Side-chain replacements in a nanobody against a TnsA endonuclease N-terminal domain

A surface that mixes greasy side chains with charged groups and exposed backbone poses a chemical problem: a binder must cover the nonpolar parts while compensating the polar ones for the water they lose. This site, built from strands, loops and a short stretch of helix, was such a surface. It belonged to a TnsA endonuclease N-terminal domain-containing protein from Eubacteriales, and the binder was a 117-residue nanobody.

Target sequence: MEKANLKAREYRFFSQKNQKMICLHSEQALAYARYLEDRLWVAAYEACVPLELTDQIDPWGIRPLYFKTAWVSDFHLVYTDGKQAVRELVRLEDLKKQAIIERLELSRRYWMGVAFSHPVEWKVEVVDYKKSL

Starting nanobody: QVQLQESGGGLVQAGGSLRLSCAASGSTSSIFLMGWYRQAPGKQRELVAVIRSDGTNYADSVKGRFTISRDNAKNTVYLQMDSLRPEDTAVYYCNAVSYSGRLRIYWGQGTQVTVSS

Predicted structure:
């Protein structure tokens, strides 16, 4: 989960499942997109999914600035059986950081609210890029 | 943009049948998946059935009783609901997923199905 206007290295990638070029902003996101391309049960996906109306989320325990920040979720997936999922990528070393925990909790609260009328499964994917090399 | 219009809901006795329809209009050429969800009061919306060009899938609770089908010429999907039970009582929503530039998910406004015992 990242800021919507994050200045980062751009990785351009042709998605076979989506039949278009997509832009990704980390090596972890690129690796995850390649993983999704190989999954038979994934029909389509979108990266860098904007969160909207975050000021309607329960603010308890999350720093106030985060409700004034434009965020994107890492991936939104549609499976071949029609089910949907959201995946937030996080490095193992970042799970100890309060700022990252609060971003992940904001995403979880947002998507749980959406899931009531727009069913999606929300999950954190722990990616250890340095170890996975 | 895609608009979805459901019809065919109503009141029916347990053991009865209904057929729901969902007509898609607008920019429909990029729709690759259509389906039905339902939402009972106080519950989350749940998947009922989905149809793609290469297959269908059903929730376990409706397998053998409900059948999804599509008329591609009319951009319309149907849900044939047989052997209805009181627990099938819900608002039924048509769903469409398109892929043109972006992944987009569309919902209809819903049609009430009420199954009396």
């Amino acid at each position: 989960m990242e800021k919507a206007n994050l200045k980062a290295r751009e990785y351009r990638f042709f998605s076979q499942k989506n039949q278009k070029m997509i832009c990704l902003h980390s090596e972890q996101a690129l690796a995850y997109a390649r993983y999704l391309e190989d999954r038979l049960w994934v029909a389509a996906y979108e990266a860098c999914v904007p969160l909207e109306l975050t000021d309607q989320i329960d603010p308890w325990g999350i720093r106030p600035l985060y409700f004034k920040t434009a965020w994107v979720s890492d991936f939104h997936l549609v499976y071949t059986d029609g089910k949907q999922a959201v995946r937030e990528l996080v490095r193992l070393e970042d799970l100890k950081k309060q700022a990252i925990i609060e971003r992940l909790e904001l995403s979880r609260r947002y998507w749980m609210g959406v899931a009531f009328s727009h069913p999606v499964e929300w999950k954190v994917e722990v990616v250890d890029y340095k170890k996975s090399l | 943009q895609v608009q979805l219009q459901e019809s065919g809901g109503g009141l029916v006795q347990a053991g009865g049948s209904l057929r729901l329809s969902c007509a898609a209009s607008g920019s429909t050429s990029s729709i690759f998946l259509m389906g039905w969800y339902r939402q009972a009061p106080g519950k989350q919306r749940e998947l009922v059935a989905v149809i793609r060009s290469d297959g269908t899938n059903y929730a376990d609770s409706v397998k053998g009783r409900f059948t999804i089908s599509r008329d591609n010429a009319k951009n319309t999907v149907y849900l044939q609901m047989d052997s209805l039970r009181p627990e099938d009582t819900a608002v039924y929503y048509c769903n469409a997923v398109s892929y043109s530039g972006r992944l987009r998910i569309y919902w209809g406004q819903g049609t009430q199905v009420t199954v009396s015992s």

All structures and all gains or losses in binding came from computation, and none was checked by experiment. Residues were numbered sequentially along each chain, without an antibody numbering scheme. Each variant was made from, and compared with, the best design so far, called the template.

1. L33->G, in the nanobody's CDR1 loop, came out behind the starting design in the prediction. Neither molecule had a reliable placement on the target, so contacts could not explain the difference. Glycine removes the side chain and loosens the backbone, and either effect might have mattered. The starting design remained the template.

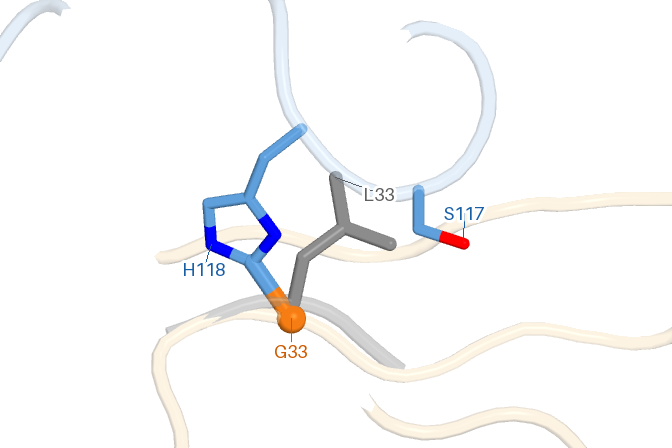
L33->G near target S117 and H118, with the old binder laid onto the new pose; in the close-ups the old side chain is gray, the new one orange and target residues blue. Only one of the repeated predictions is pictured each time, with dashes for its possible hydrogen bonds; only those that persist from model to model count as bonds in the text.

2. V97->I and Y99->N, made together in CDR3, were expected to give a much stronger binder. A credible pose appeared where there had been none, with I97 against target V78 and N99 hydrogen-bonded to target N18. Both pairings made chemical sense, hydrocarbon with hydrocarbon and amide with amide, but this variant could not divide the credit between them. Both replacements entered the template.

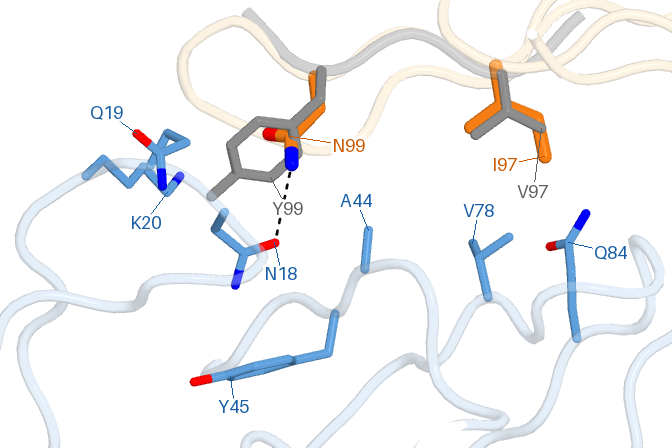
V97->I and Y99->N, with target N18, K20, Y45 and V78 among the residues drawn.

3. I105->L, in CDR3, scored level with the template in the prediction. Leucine lay against target H118 just as isoleucine had. The two are isomers, and this contact seemed indifferent to where the side chain branched. I105 stayed.

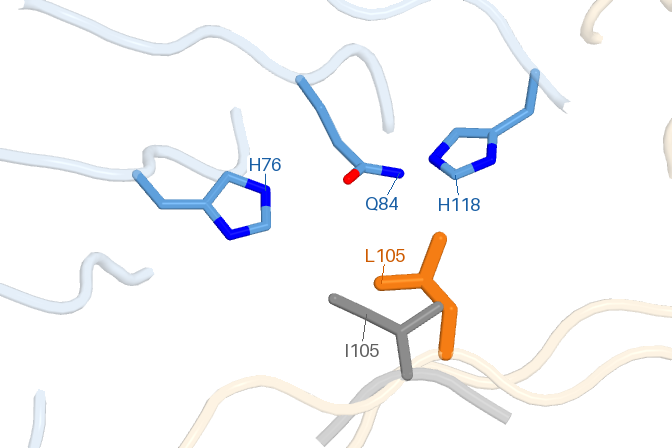
I105->L beside target H76, Q84 and H118.

4. R52->K, in CDR2, was expected to be a weaker binder. Both side chains rested on target T80 and both carry a positive charge, so the contacts offered no clear explanation. Arginine's broad, flat guanidinium group may have covered that surface better than lysine's slender tip. The template kept R52.

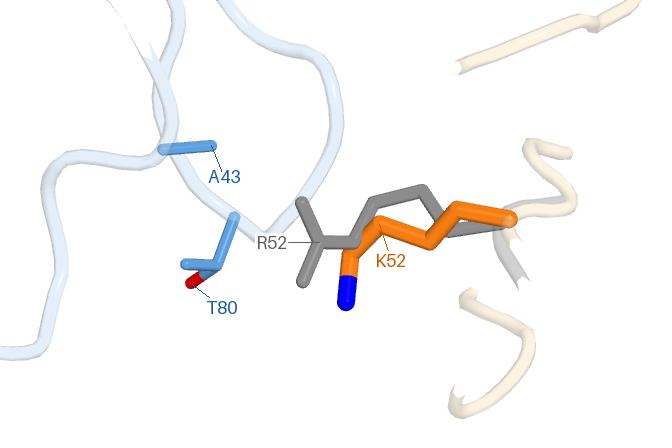
R52->K beside target A43 and T80.

5. N99->F and I105->Y, both in CDR3, together scored far below the template in the prediction. F99 pressed against target N18 and K20 but lost asparagine's hydrogen bond to N18. Y105 kept the contact with target H118, and added packing and hydrogen bonds to target H76 and Q84. A richer set of contacts evidently did not guarantee a better design, though neither replacement could be blamed from this variant alone. Both were dropped.

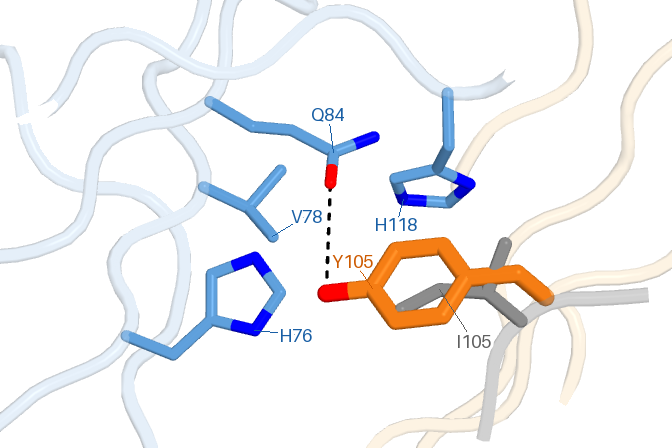
The I105->Y replacement of this variant, among target H76, V78, Q84 and H118.

6. N99->F on its own came out behind in the prediction. Again the ring lay on target N18 and K20 in place of the hydrogen bond to N18, probably covering polar groups without giving them a partner. The loss was smaller than in variant 5, which suggested that Y105 had added a cost of its own, at least alongside F99. N99 was retained.

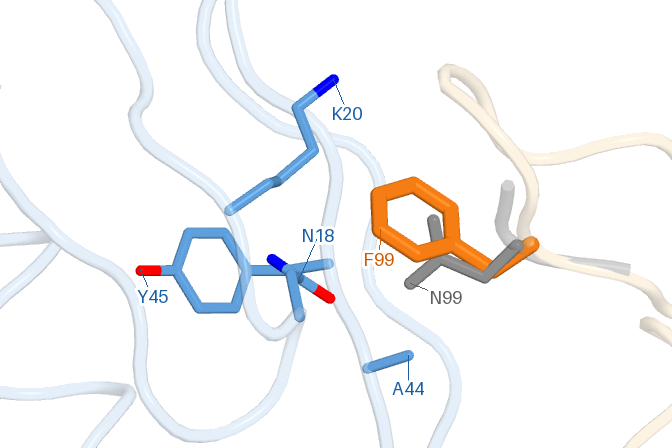
N99->F with target N18, K20, A44 and Y45.

7. With N57->Y in CDR2, the nanobody was expected to be a weaker binder. Asparagine had sat against target D81, and tyrosine spread over both T80 and D81. An acidic loop residue is costly to shield from water, so a small amide may have been an easier neighbor than a large ring. The template was unchanged.

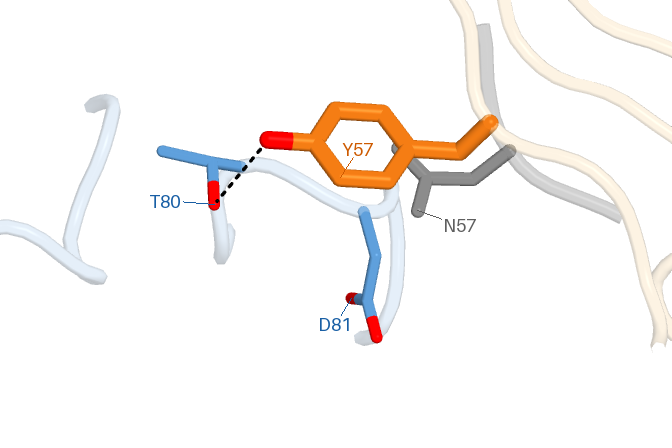
N57->Y beside target T80 and D81.

8. L103->Q, in CDR3, fell far behind in the prediction. Leucine had packed against target Y45 and E46 while its backbone hydrogen-bonded to E46; with glutamine, the nanobody no longer had a dependable pose. Glutamine could in principle make the same backbone bond, so the likely cause was the loss of a hydrophobic side chain that seated CDR3 on the target's strand. L103 stayed.

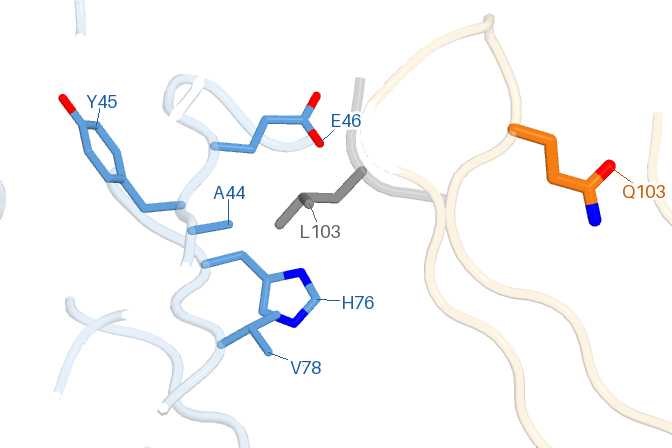
L103->Q, with the variant laid onto the template's pose, near target A44, Y45, E46, H76 and V78.

9. L33->M, in CDR1, scored above the template in the prediction. Leucine had only grazed target V78 and G82, whereas methionine settled against V78, T80 and G82. Elsewhere, the nanobody's N99 gained packing against target N18. Methionine is longer, unbranched and flexible, which plausibly let it reach a surface that leucine fell short of. M33 was carried forward.

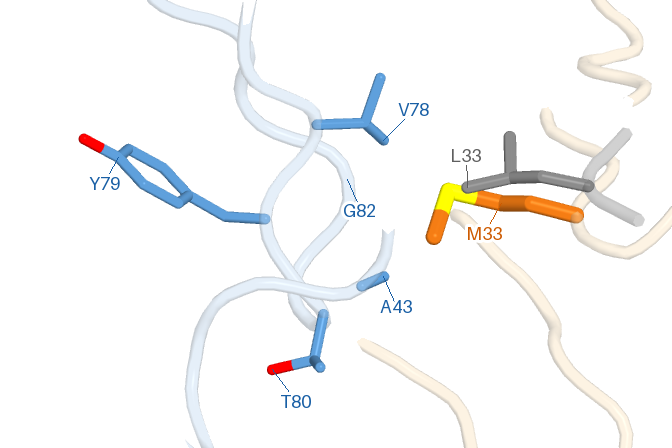
L33->M with target A43, V78, Y79, T80 and G82.

10. G101->N, in CDR3, was expected to be a stronger binder. The position's own contact, a hydrogen bond from its backbone to target K20, did not change. The gains were elsewhere in the nanobody: N99 and the backbone of S100 now also hydrogen-bonded to K20, and N57 bonded to the backbone of target D81. Asparagine is less flexible than glycine yet tolerates many of the same turn shapes, so it may have steadied the loop. This variant became the template.

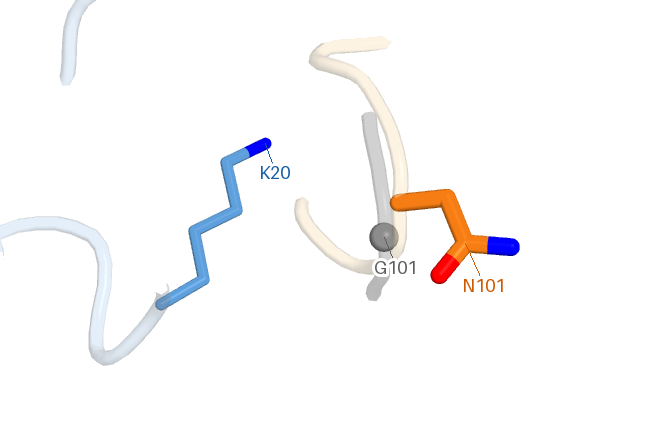
G101->N beside target K20.

11. N99->I came out behind the new template in the prediction. Isoleucine touched target N18 but could not reproduce asparagine's hydrogen bonds to N18 and K20. The nanobody also lost the bond from the S100 backbone to K20, the bond from N57 to the target's D81 backbone, and the packing of I105 on target H76. A polar side chain at 99 thus seemed to support contacts well beyond its own, and N99 was kept.

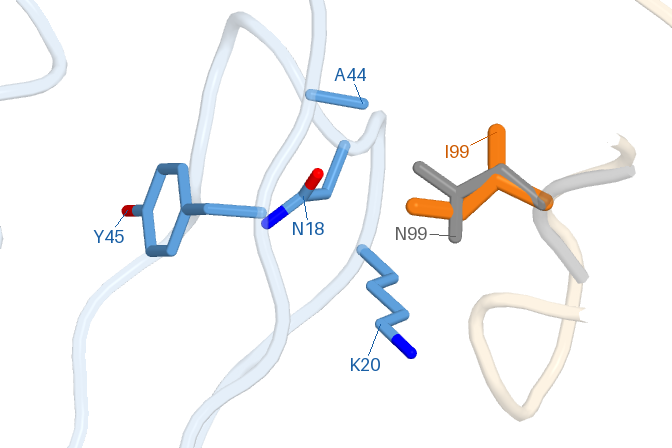
N99->I with target N18, K20, A44 and Y45.

12. M33->L, which restored the original CDR1 residue, was expected to be a weaker binder. Methionine's packing on target V78 and G82 gave way to glancing contacts with V78, Y79 and G82, and the nanobody's N57 lost its bond to the target's D81 backbone. Methionine had now been preferred in two backgrounds, supporting the idea that reach mattered here. M33 remained.

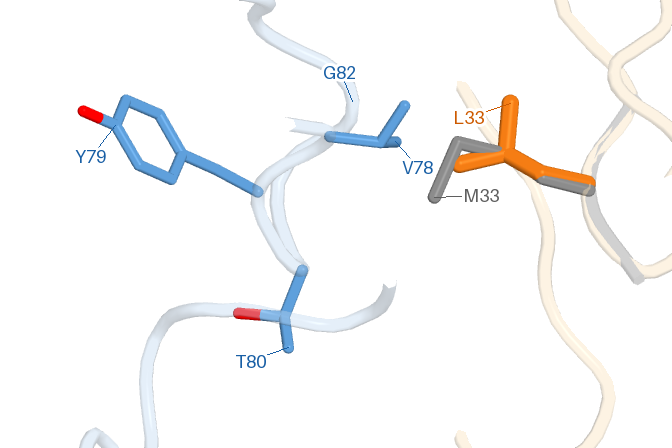
M33->L with target V78, Y79, T80 and G82.

13. I105->N came out ahead in the prediction. Isoleucine had packed on target H76 and H118. Asparagine gave up H76, stayed against H118, and formed hydrogen bonds to target Q84 and H118. These polar neighbors could use an amide in a way that they could not use isoleucine or leucine. Tyrosine had also made hydrogen bonds here in variant 5, so compact size was probably part of the advantage. N105 joined the template.

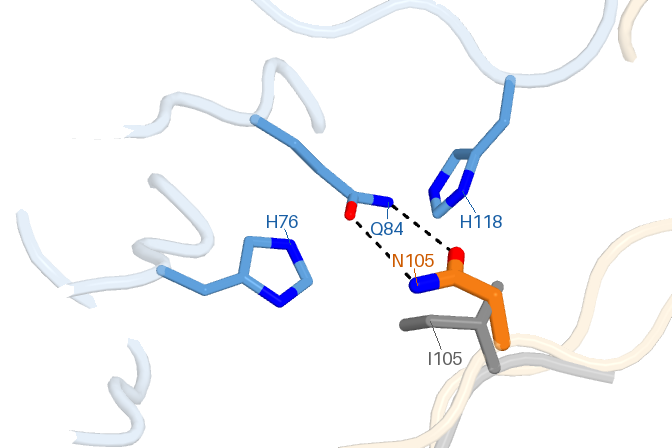
I105->N among target H76, Q84 and H118.

14. R52->Y, in CDR2, left the predicted binding about the same. Tyrosine kept arginine's contact with target T80 and extended to target A43. Taken with the lysine result, this suggested that a broad, flat group mattered more here than a positive charge. With no clear gain, R52 stayed.

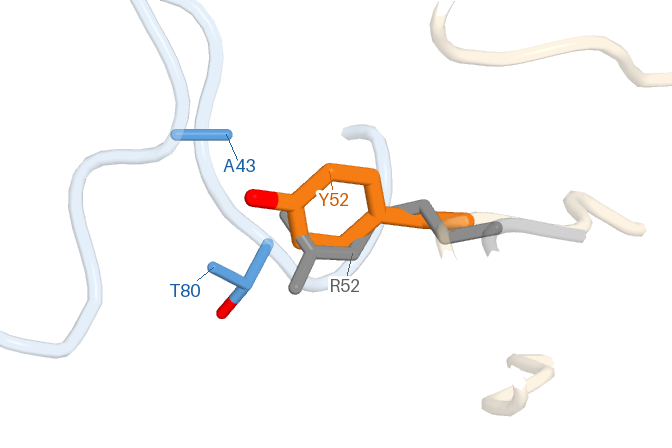
R52->Y beside target A43 and T80.

15. F32->I, in CDR1, scored on a par with the template in the prediction. Phenylalanine had lain on target A44 and V78, while isoleucine merely brushed A44. The ring's packing apparently contributed little that a smaller hydrophobic residue could not match, although the contacts did not show why. F32 was retained.

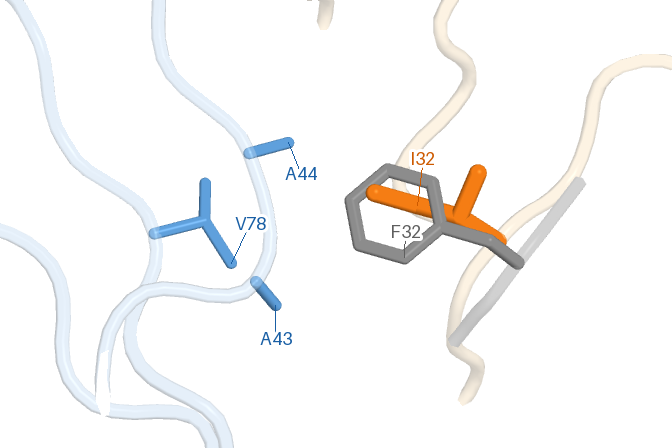
F32->I near target A43, A44 and V78.

16. N99->G was expected to be a weaker binder. The hydrogen bonds to target N18 and K20 vanished, leaving only a faint contact with K20. Because glycine adds no bulk, crowding could not account for all the losses at this position. What phenylalanine, isoleucine and glycine shared was the lack of a hydrogen-bonding side chain, and that was the simplest explanation. N99 stayed.

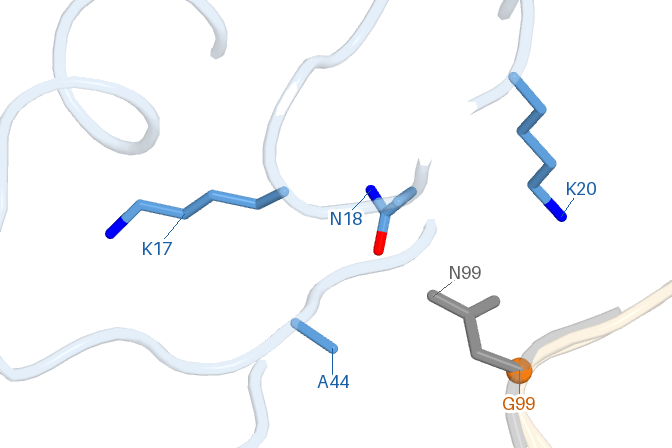
N99->G with target K17, N18, K20 and A44.

17. For S100->G, in CDR3, the prediction was essentially unchanged. Serine had bonded to target K20 through its backbone, and glycine did the same. Unlike its neighbor at 99, this position seemed to need little from its side chain. The template kept S100.

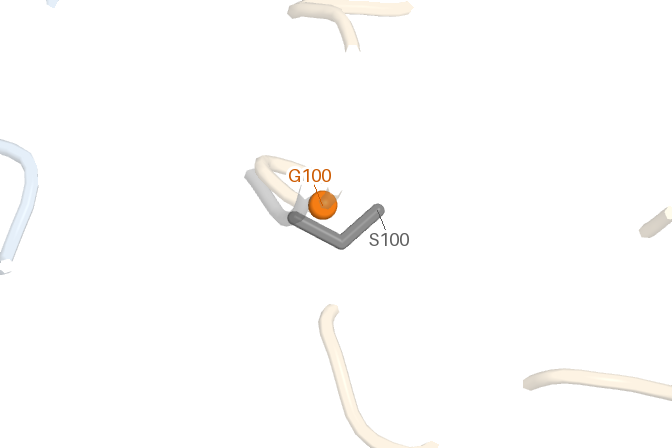
S100->G, with no target residue close enough to be drawn.

18. I97->V, a return to the starting CDR3 residue, came out about even in the prediction. Isoleucine's packing on target V78 shrank to light touches on V78 and Q84, at no clear cost. This pointed to Y99->N as the main source of the gain in variant 2, though only indirectly, since the background had changed in between. I97 remained.

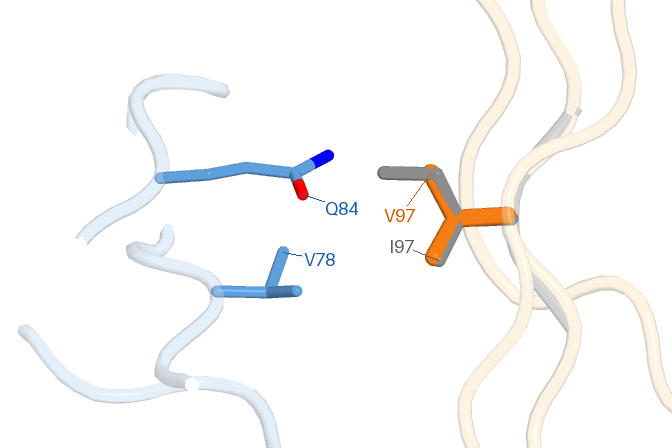
I97->V beside target V78 and Q84.

The best design overall was variant 13, which carried L33->M, V97->I, Y99->N, G101->N and I105->N. It was expected to be a far stronger binder than the starting nanobody, and its interface was modelled with confidence.

Final nanobody: QVQLQESGGGLVQAGGSLRLSCAASGSTSSIFMMGWYRQAPGKQRELVAVIRSDGTNYADSVKGRFTISRDNAKNTVYLQMDSLRPEDTAVYYCNAISNSNRLRNYWGQGTQVTVSS

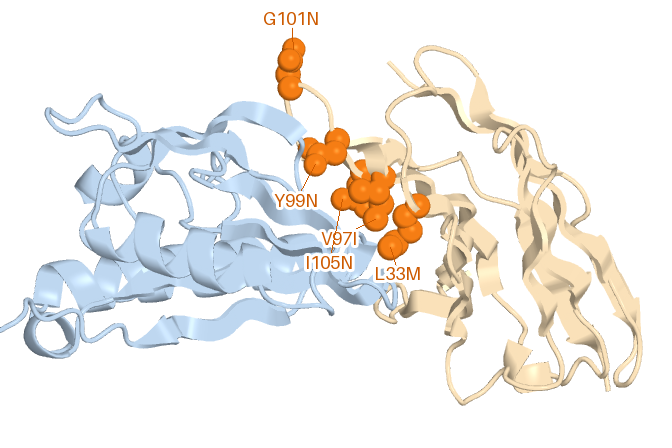
The final complex, with the target pale blue, the nanobody pale orange and the side chains that differ from the start as orange spheres.

Several contacts in that model were never tested by replacement. The nanobody's R102 formed a salt bridge with target E46. In its framework, Q39 and R45 hydrogen-bonded to the target's backbone at F116 and S117, while Y37, L47 and W107 lay against target P119, G82 and H118, respectively.

What the predictions favored for this target was hydrophobic packing on its strands, combined with small amides facing its polar residues. Binder position 103 needed a nonpolar side chain, here leucine, which in the final model covered target Y45, E46, H76 and V78. Position 33 did best with methionine reaching target V78 and G82. Asparagine was preferred at 99, for target N18 and K20; at 105, for target Q84 and H118; and at 57, beside target D81. It also outdid glycine at 101, perhaps by shaping the loop. Position 52 accepted arginine or tyrosine over target T80, and positions 32, 97 and 100 tolerated the smaller residues tried.

The predictions argued against glutamine at 103, leucine or glycine at 33, lysine at 52, and any side chain at 99 that could not hydrogen-bond. They also disfavored large rings against the target's polar patches: at 57, at 99 and probably at 105.